Engineer: The target is an ACT domain-containing protein from Bacillota: MFVNQIAVFLENSKGRLKECASVISNAGVDVVSMSIADTKDFGILRAITRDNAKAMKALKEAGFIVSSNDLIGALVEDRPGGLTEVLSTLDTAGIGIEYMYSFANIDAQNALILLKVDNEQLAIKVLKESGAKLVENKII

The starting nanobody, numbered sequentially along its chain, is: QVQLVESGGGLVQPGRSLRLSCAASGYKLSDELNAWYRQAPGKQRELVASIFSEDHTSYADSVKGRFTISRDNGKNTVYLQMNSLKPEDTAVYYCNVPEFGYWGQGTQVTVSS

A model of the two together, with the target as the first chain:
């Protein structure tokens, strides 16, 4: 039901993004998704890799402050309105979405939606009741 | 639907303590970057403290050793323990989630003799 995501805290974000990406690459780990929130005071890099444990080990050894969190993984039909149906289901249940990712063409019929929400157990329940398939890291 | 609500401010004498709370609804604070900012009248808002993980906190030089940021994941609440308060700590204190730009409405702290 969950896909694990790496989070890297970048106190002085100038130049640190390239260094962080190089550490993951040099460890031989493929990055599936990467995003950065960069503010005046902070940088947060979030990544999904094919081997988060190996990536986290390499990042920690390089001196980065690293954590991880789980995202709900849902397969939706790869068609117009598929994503909107997921969003409507969560909204109707009063569930806030903190952030999401979408990956088209994960298989012949489906897109993958990764969700960070404010109520994980209710989100899982309502998504299953709506017919969504929930997945784990290995589908990535 | 995300709300951050600060509480615990007030008028105190120099040298006293206050504990600020930031309760979140519509957003799960655990394992996320959370921060406290403050703004004194006529001044720019400034970073006071941040928490990325239970093992990583950071403080402005002006408050190091006096203020402690902490988080209670069970209550979905971030705290700022403010000890040895000084008149220059007088400000409105804001809870913030920097990554997404969420701000509370603020709580007034006034330190005066």
């Amino acid at each position: 039901m969950f896909v694990n995501q790496i989070a890297v805290f970048l106190e002085n974000s100038k130049g640190r993004l390239k260094e962080c990406a190089s550490v993951i690459s040099n460890a031989g780990v493929d990055v599936v998704s990467m995003s950065i929130a960069d503010t005046k005071d902070f940088g947060i890099l979030r990544a999904i890799t094919r081997d988060n444990a190996k990536a986290m080990k390499a990042l920690k050894e390089a001196g980065f402050i690293v954590s991880s969190n789980d995202l709900i993984g849902a397969l939706v039909e790869d068609r117009p309105g598929g994503l909107t149906e997921v969003l409507s289901t969560l909204d109707t249940a009063g569930i806030g979405i903190e952030y999401m990712y979408s990956f088209a063409n994960i298989d012949a019929q489906n897109a993958l939606i990764l969700l960070k929400v404010d109520n994980e157990q209710l989100a899982i329940k309502v998504l299953k009741e709506s017919g969504a398939k929930l997945v784990e890291n290995k589908i990535i | 639907q995300v709300q951050l609500v600060e509480s615990g401010g007030g008028l105190v004498q120099p040298g006293r303590s206050l504990r600020l709370s930031c309760a979140a609804s519509g957003y799960k604070l655990s394992d996320e970057l959370n921060a406290w900012y403050r703004q004194a009248p006529g001044k720019q808002r400034e970073l006071v403290a941040s928490i990325f993980s239970e093992d990583h906190t950071s403080y402005a030089d002006s408050v190091k050793g006096r203020f402690t940021i902490s988080r209670d994941n069970g209550k979905n609440t971030v705290y700022l323990q403010m000890n040895s308060l000084k008149p220059e700590d007088t400000a409105v204190y804001y809870c913030n989630v920097p990554e997404f730009g969420y701000w509370g409405q603020g709580t007034q702290v006034t330190v005066s003799s």

Analyst: The structures and effects described here are a model's predictions, plausible but unverified.

Engineer: The first trial makes the binder swaps Y27I in CDR1 and E99M in CDR3. What happens?

Analyst: Computed binding goes down sharply. Binder Y27 rested against target E98, while binder E99 touched target A37 and I44 and formed a salt bridge with R46. Methionine cannot pair charges that way, which may matter, but the variant has no reliable pose to inspect. The starting sequence remains the working design.

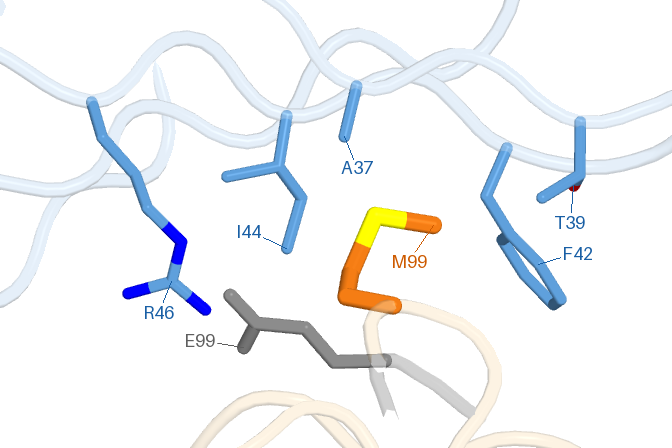
E99M is shown with the old side chain in gray, the new one in orange, and target A37, T39, F42, I44 and R46 in blue. Only one of the repeated predictions is pictured each time, with dashes for its possible hydrogen bonds; some don't hold up in repeat predictions, and the text doesn't count them.

Engineer: What about E32R and A35M, both in CDR1?

Analyst: Predicted affinity falls steeply, and no clear binding mode emerges. Binder E32 paired with target R46, so arginine could turn attraction into repulsion. Methionine may also crowd the spot where the small A35 met target F42.

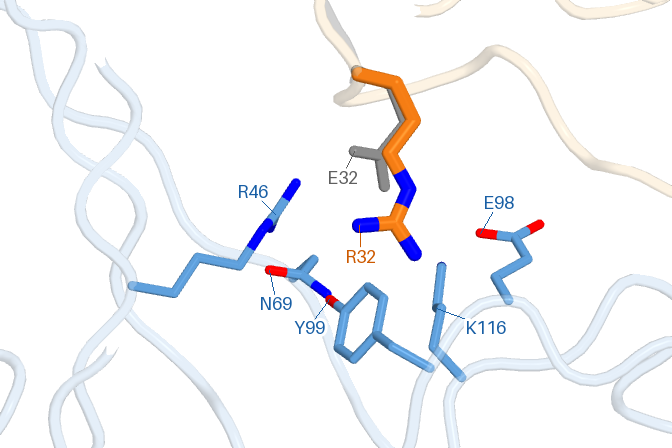
E32R is overlaid on the earlier pose, near target R46, E98 and K116.

Engineer: And A35L with E99Y?

Analyst: The pair is predicted to be very damaging, with no dependable pose. It again enlarges the residue beside target F42 and removes an acid facing target R46, and either could be responsible.

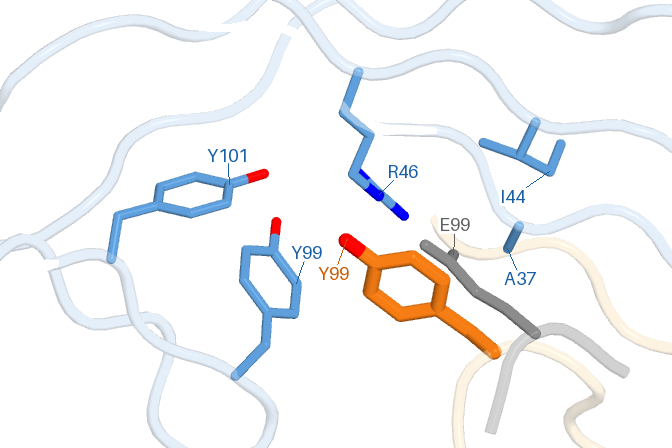
E99Y is overlaid on the earlier pose, near target A37, I44 and R46.

Engineer: How do L33M in CDR1 and F52Y in CDR2 fare?

Analyst: They are expected to hurt badly. Binder L33 sat against target F9, F42 and I44, and binder F52 against target A7, F9, I44, I65 and S67. This largely nonpolar surface may be sensitive to shape or an added hydroxyl, though the variant's placement is uncertain.

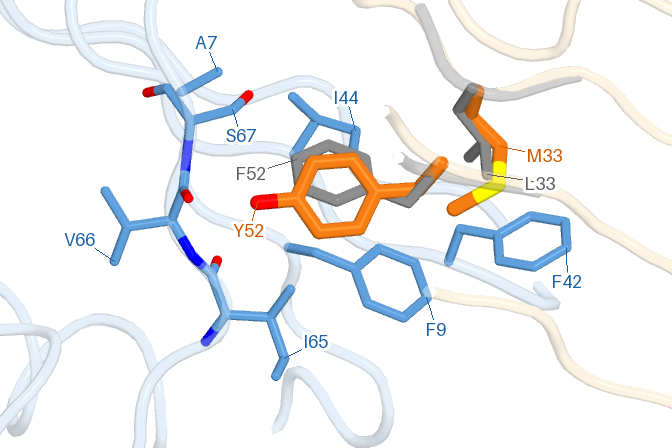
F52Y and L33M are overlaid on the earlier pose, near target F9, F42, I44 and I65.

Engineer: What do Y27L and K28T do in CDR1?

Analyst: Predicted affinity rises, and both enter the working design. L27 only grazes target E98, but T28 keeps the backbone hydrogen bond to it and adds another, as a hydroxyl allows. Binder D31 gains a backbone hydrogen bond to target R46, contact with N69 and a salt bridge with K116. Binder E32 also escapes the like charge of target E98, so the whole loop may sit better.

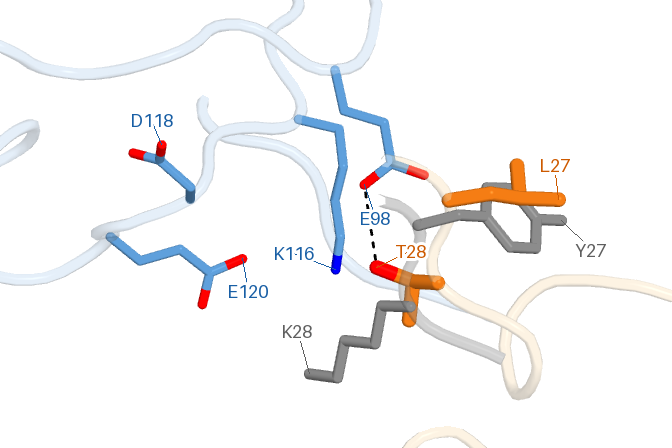
K28T and Y27L appear with target E98, K116, D118 and E120.

Engineer: From there, what about L27F and L33T?

Analyst: Computed binding goes down. F27 leans on target E98, but T33 retains only target F42, giving up F9 and I44. Binder A35 and S50 lose F42 as well. A shorter, more polar residue probably covers this patch less well.

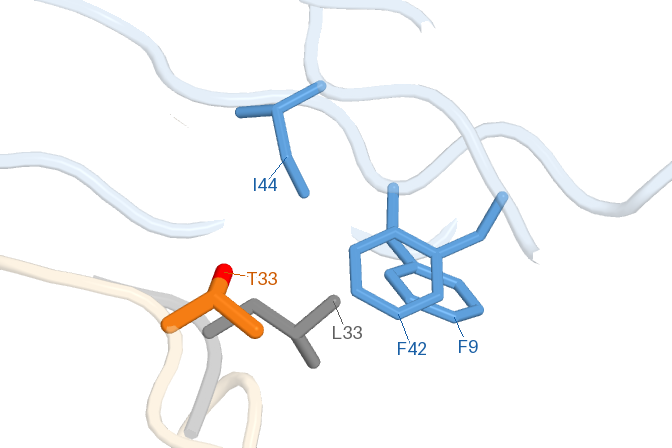
L33T appears with target F9, F42 and I44.

Engineer: And E32V with F100W in CDR3?

Analyst: This variant is predicted to bind more tightly and becomes the working design. Binder F100 had no consistent contact, whereas the larger W100 reaches target Y99, to which binder D31 now hydrogen bonds. V32 merely brushes target R46, so the old salt bridge from position 32 seems dispensable here. Neither swap can be credited alone.

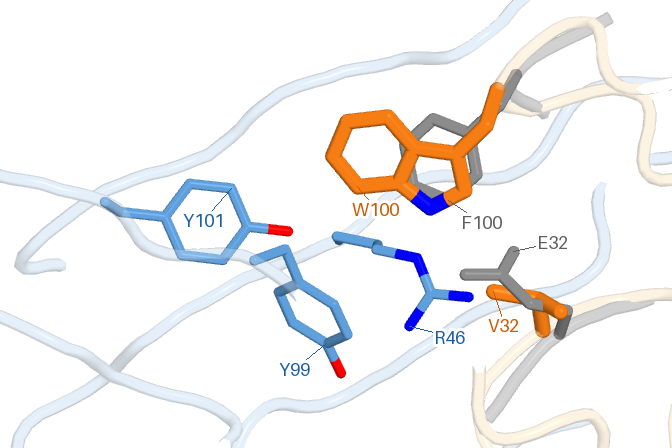
F100W and E32V appear with target R46, Y99 and Y101.

Engineer: What comes of D55G and S58K in CDR2?

Analyst: Predicted affinity falls a long way, and the binder finds no convincing position. Neither original residue touched the target steadily, so the contacts do not explain this.

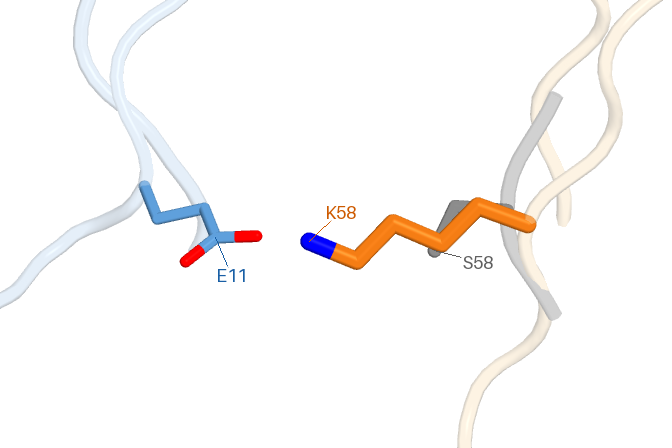
S58K appears with target E11.

Engineer: How about S50I in CDR2 with E99Y?

Analyst: The variant is predicted to bind far more weakly, in a different pose. I50 hardly meets target F42, where serine had rested. The new tyrosine lies against target F9 and I44, without the former A37 contact or R46 salt bridge. That bridge may help orient the binder.

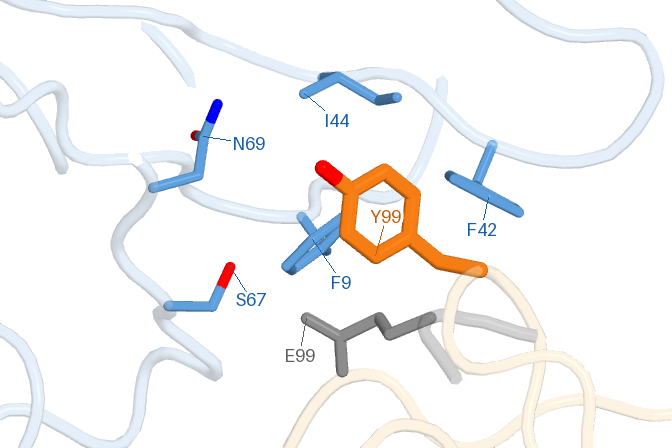
E99Y appears near target F9, F42 and I44, with the old binder overlaid on the new pose.

Engineer: What about T28V with L33T?

Analyst: Computed binding drops heavily. Valine resembles threonine in shape but lacks its hydroxyl, and the hydrogen bonds to target E98 vanish, along with a K116 contact. Meanwhile T33 loses target F9, and binder A35 and S50 separate from target F42.

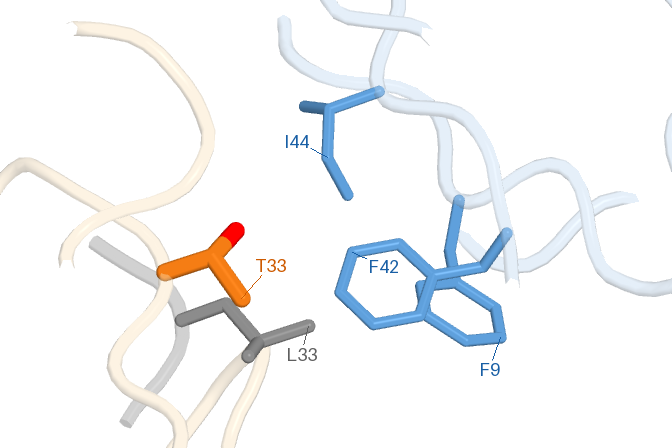
L33T is shown beside target F9, F42 and I44.

Engineer: And D31H in CDR1 with H56F in CDR2?

Analyst: They are expected to hurt. H31 keeps the backbone bond to target R46 and hydrogen bonds to N69, but loses aspartate's K116 salt bridge and Y99 hydrogen bond. F56 touches target F9 as well as I65, while binder F52 loses target S67. The lost polar pairings may outweigh the gains.

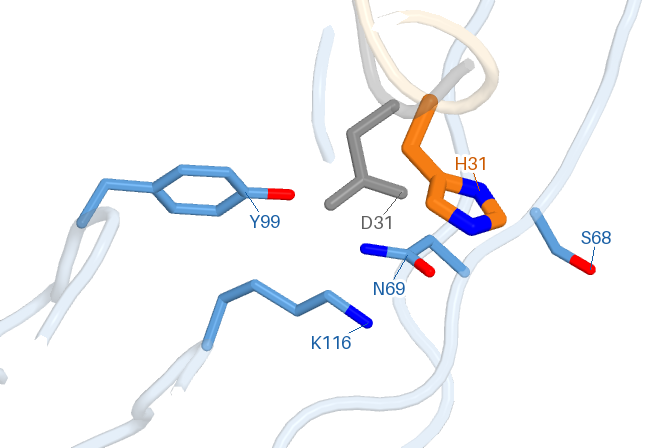
D31H appears with target S68, N69, Y99 and K116.

Engineer: What do L27Y and S50R give?

Analyst: Predicted affinity falls sharply. R50 forms a salt bridge with target E11 and touches F9 and F42, yet binder A35 and framework L47 lose F42, and binder F52 loses target V8. Bulk at position 50 may displace its neighbours. Y27 also gives up leucine's contact with target Y99.

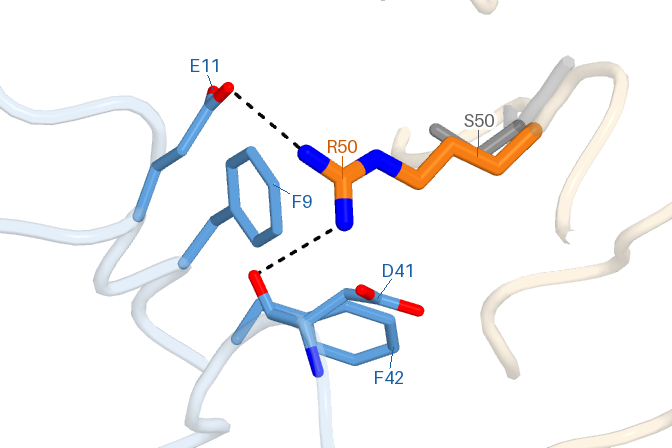
S50R appears with target F9, E11, D41 and F42.

Engineer: How does F52M fare with P98Y in CDR3?

Analyst: The combination is predicted to be severely damaging, leaving no trustworthy pose. Binder F52 spanned target A7 to F9, I44 and I65 to S67, while binder P98 met target F42. Losing either the broad ring or proline's rigidity could be the cause.

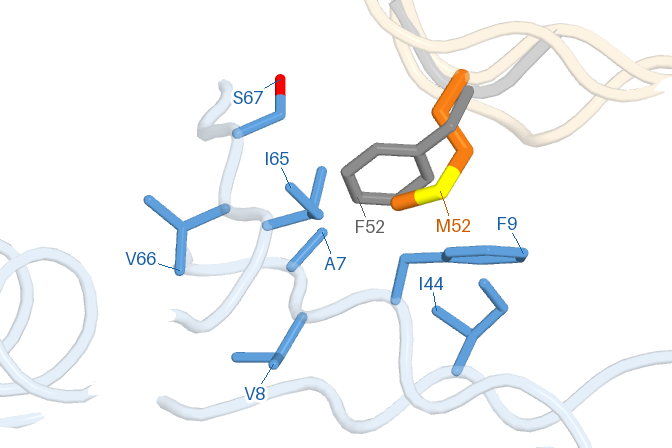
F52M is overlaid on the earlier pose, near target A7, F9, I44, I65 and S67.

Engineer: What about G26K in CDR1 and S53G in CDR2?

Analyst: Computed binding goes up, and the working design takes both. K26 only skims target E98, as glycine did. G53 comes into faint contact with target S67, where serine had no steady partner, and binder D31 settles against target Y99. These small changes do not clearly explain the gain.

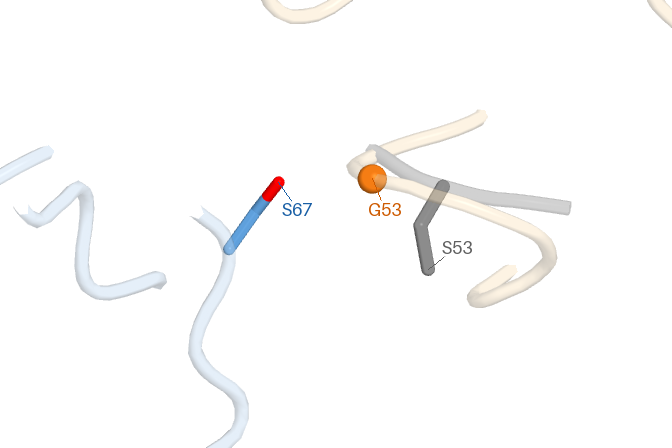
S53G appears with target S67.

Engineer: And T28K with W100L?

Analyst: That variant is predicted to bind more weakly. Despite its complementary charge, K28 loses threonine's hydrogen bonds to target E98. L100 scarcely reaches target Y99 and Y101, both of which tryptophan covered, suggesting that a broad ring suits them.

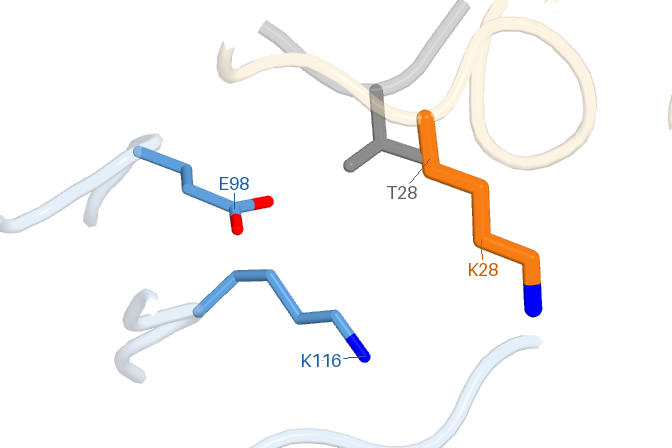
T28K appears with target E98 and K116.

Engineer: What happens with L27N and L33V?

Analyst: Predicted affinity falls. N27 trades target Y99 for K116, and the shorter V33 loses target I44. Binder Q1 and V2 pick up target I97 and E98, but binder T28 loses its hydrogen bonds, hinting at a rearranged loop.

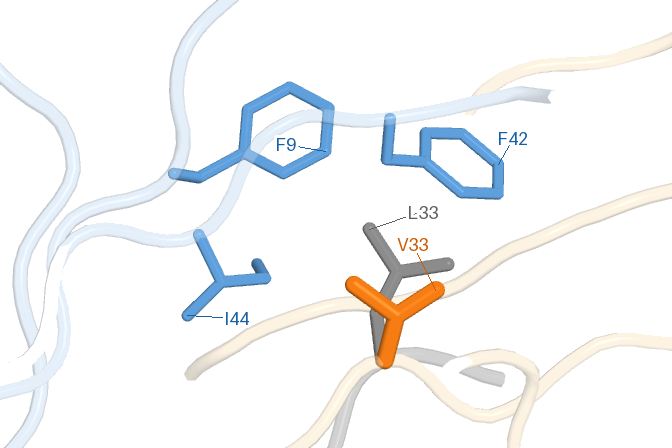
L33V appears with target F9, F42 and I44.

Engineer: How about V32T with L33T?

Analyst: Computed binding goes far down. Position 32 still just brushes target R46, while T33 again misses target F9. Binder D31 lets go of target Y99, and binder A35 of target F42, so the disturbance seems to spread along CDR1.

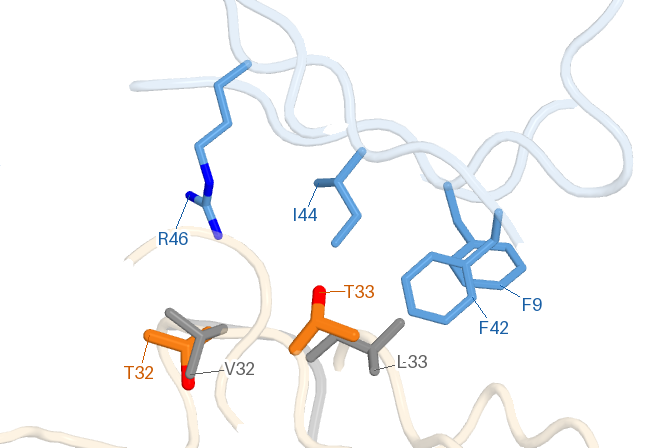
L33T and V32T appear with target F9, F42, I44 and R46.

Engineer: And L27I with A35L?

Analyst: These are predicted to be damaging. I27 loses target Y99, perhaps because it branches differently, and binder D31 stops packing there too. L35 still touches target F42, but binder S50 no longer does, consistent with crowding.

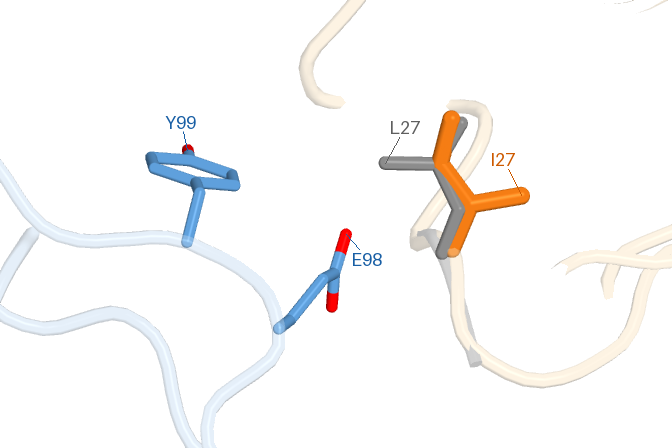
L27I appears with target E98 and Y99.

Engineer: Which design comes out best overall?

Analyst: The one carrying G26K, Y27L, K28T, E32V, S53G and F100W. It has a confidently modelled interface and is predicted to bind far more tightly than the start: QVQLVESGGGLVQPGRSLRLSCAASKLTLSDVLNAWYRQAPGKQRELVASIFGEDHTSYADSVKGRFTISRDNGKNTVYLQMNSLKPEDTAVYYCNVPEWGYWGQGTQVTVSS

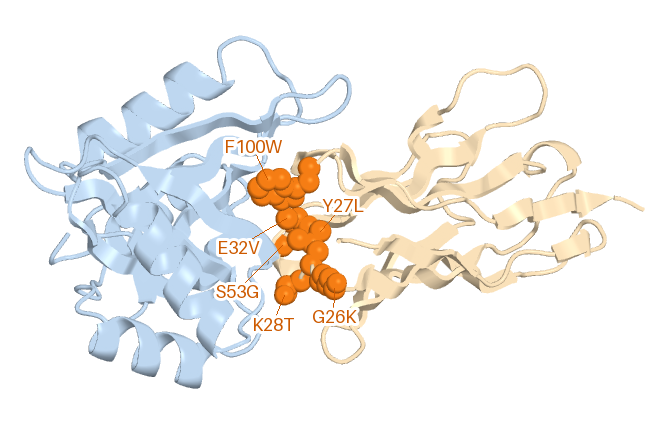
The final complex shows the target in pale blue and the binder in pale orange, with side chains that differ from the start as orange spheres.

Engineer: What does this target want from a binder?

Analyst: The swaps all came in pairs, so preferences at single positions are inferences. The predictions favor closely fitted hydrophobic residues on the target's F9, F42, I44 and I65 surface, chiefly binder L33 and F52. Around target F42 they favor small residues at binder 35 and 50, alongside L47 and P98. Framework Y37 hydrogen bonds to target D41, though it was never varied.

On the polar side, they favor acids at binder 99 and 31, facing target R46 and K116 respectively, and threonine at binder 28 for target E98. Binder L27 suits target Y99, and a large aromatic at binder 100 covers both Y99 and Y101.

They argue against shortening L33, replacing F52, adding bulk at 35 or 50, and removing those acids or the T28 hydroxyl. Even a new salt bridge can accompany weaker predicted binding when the packing around it is lost.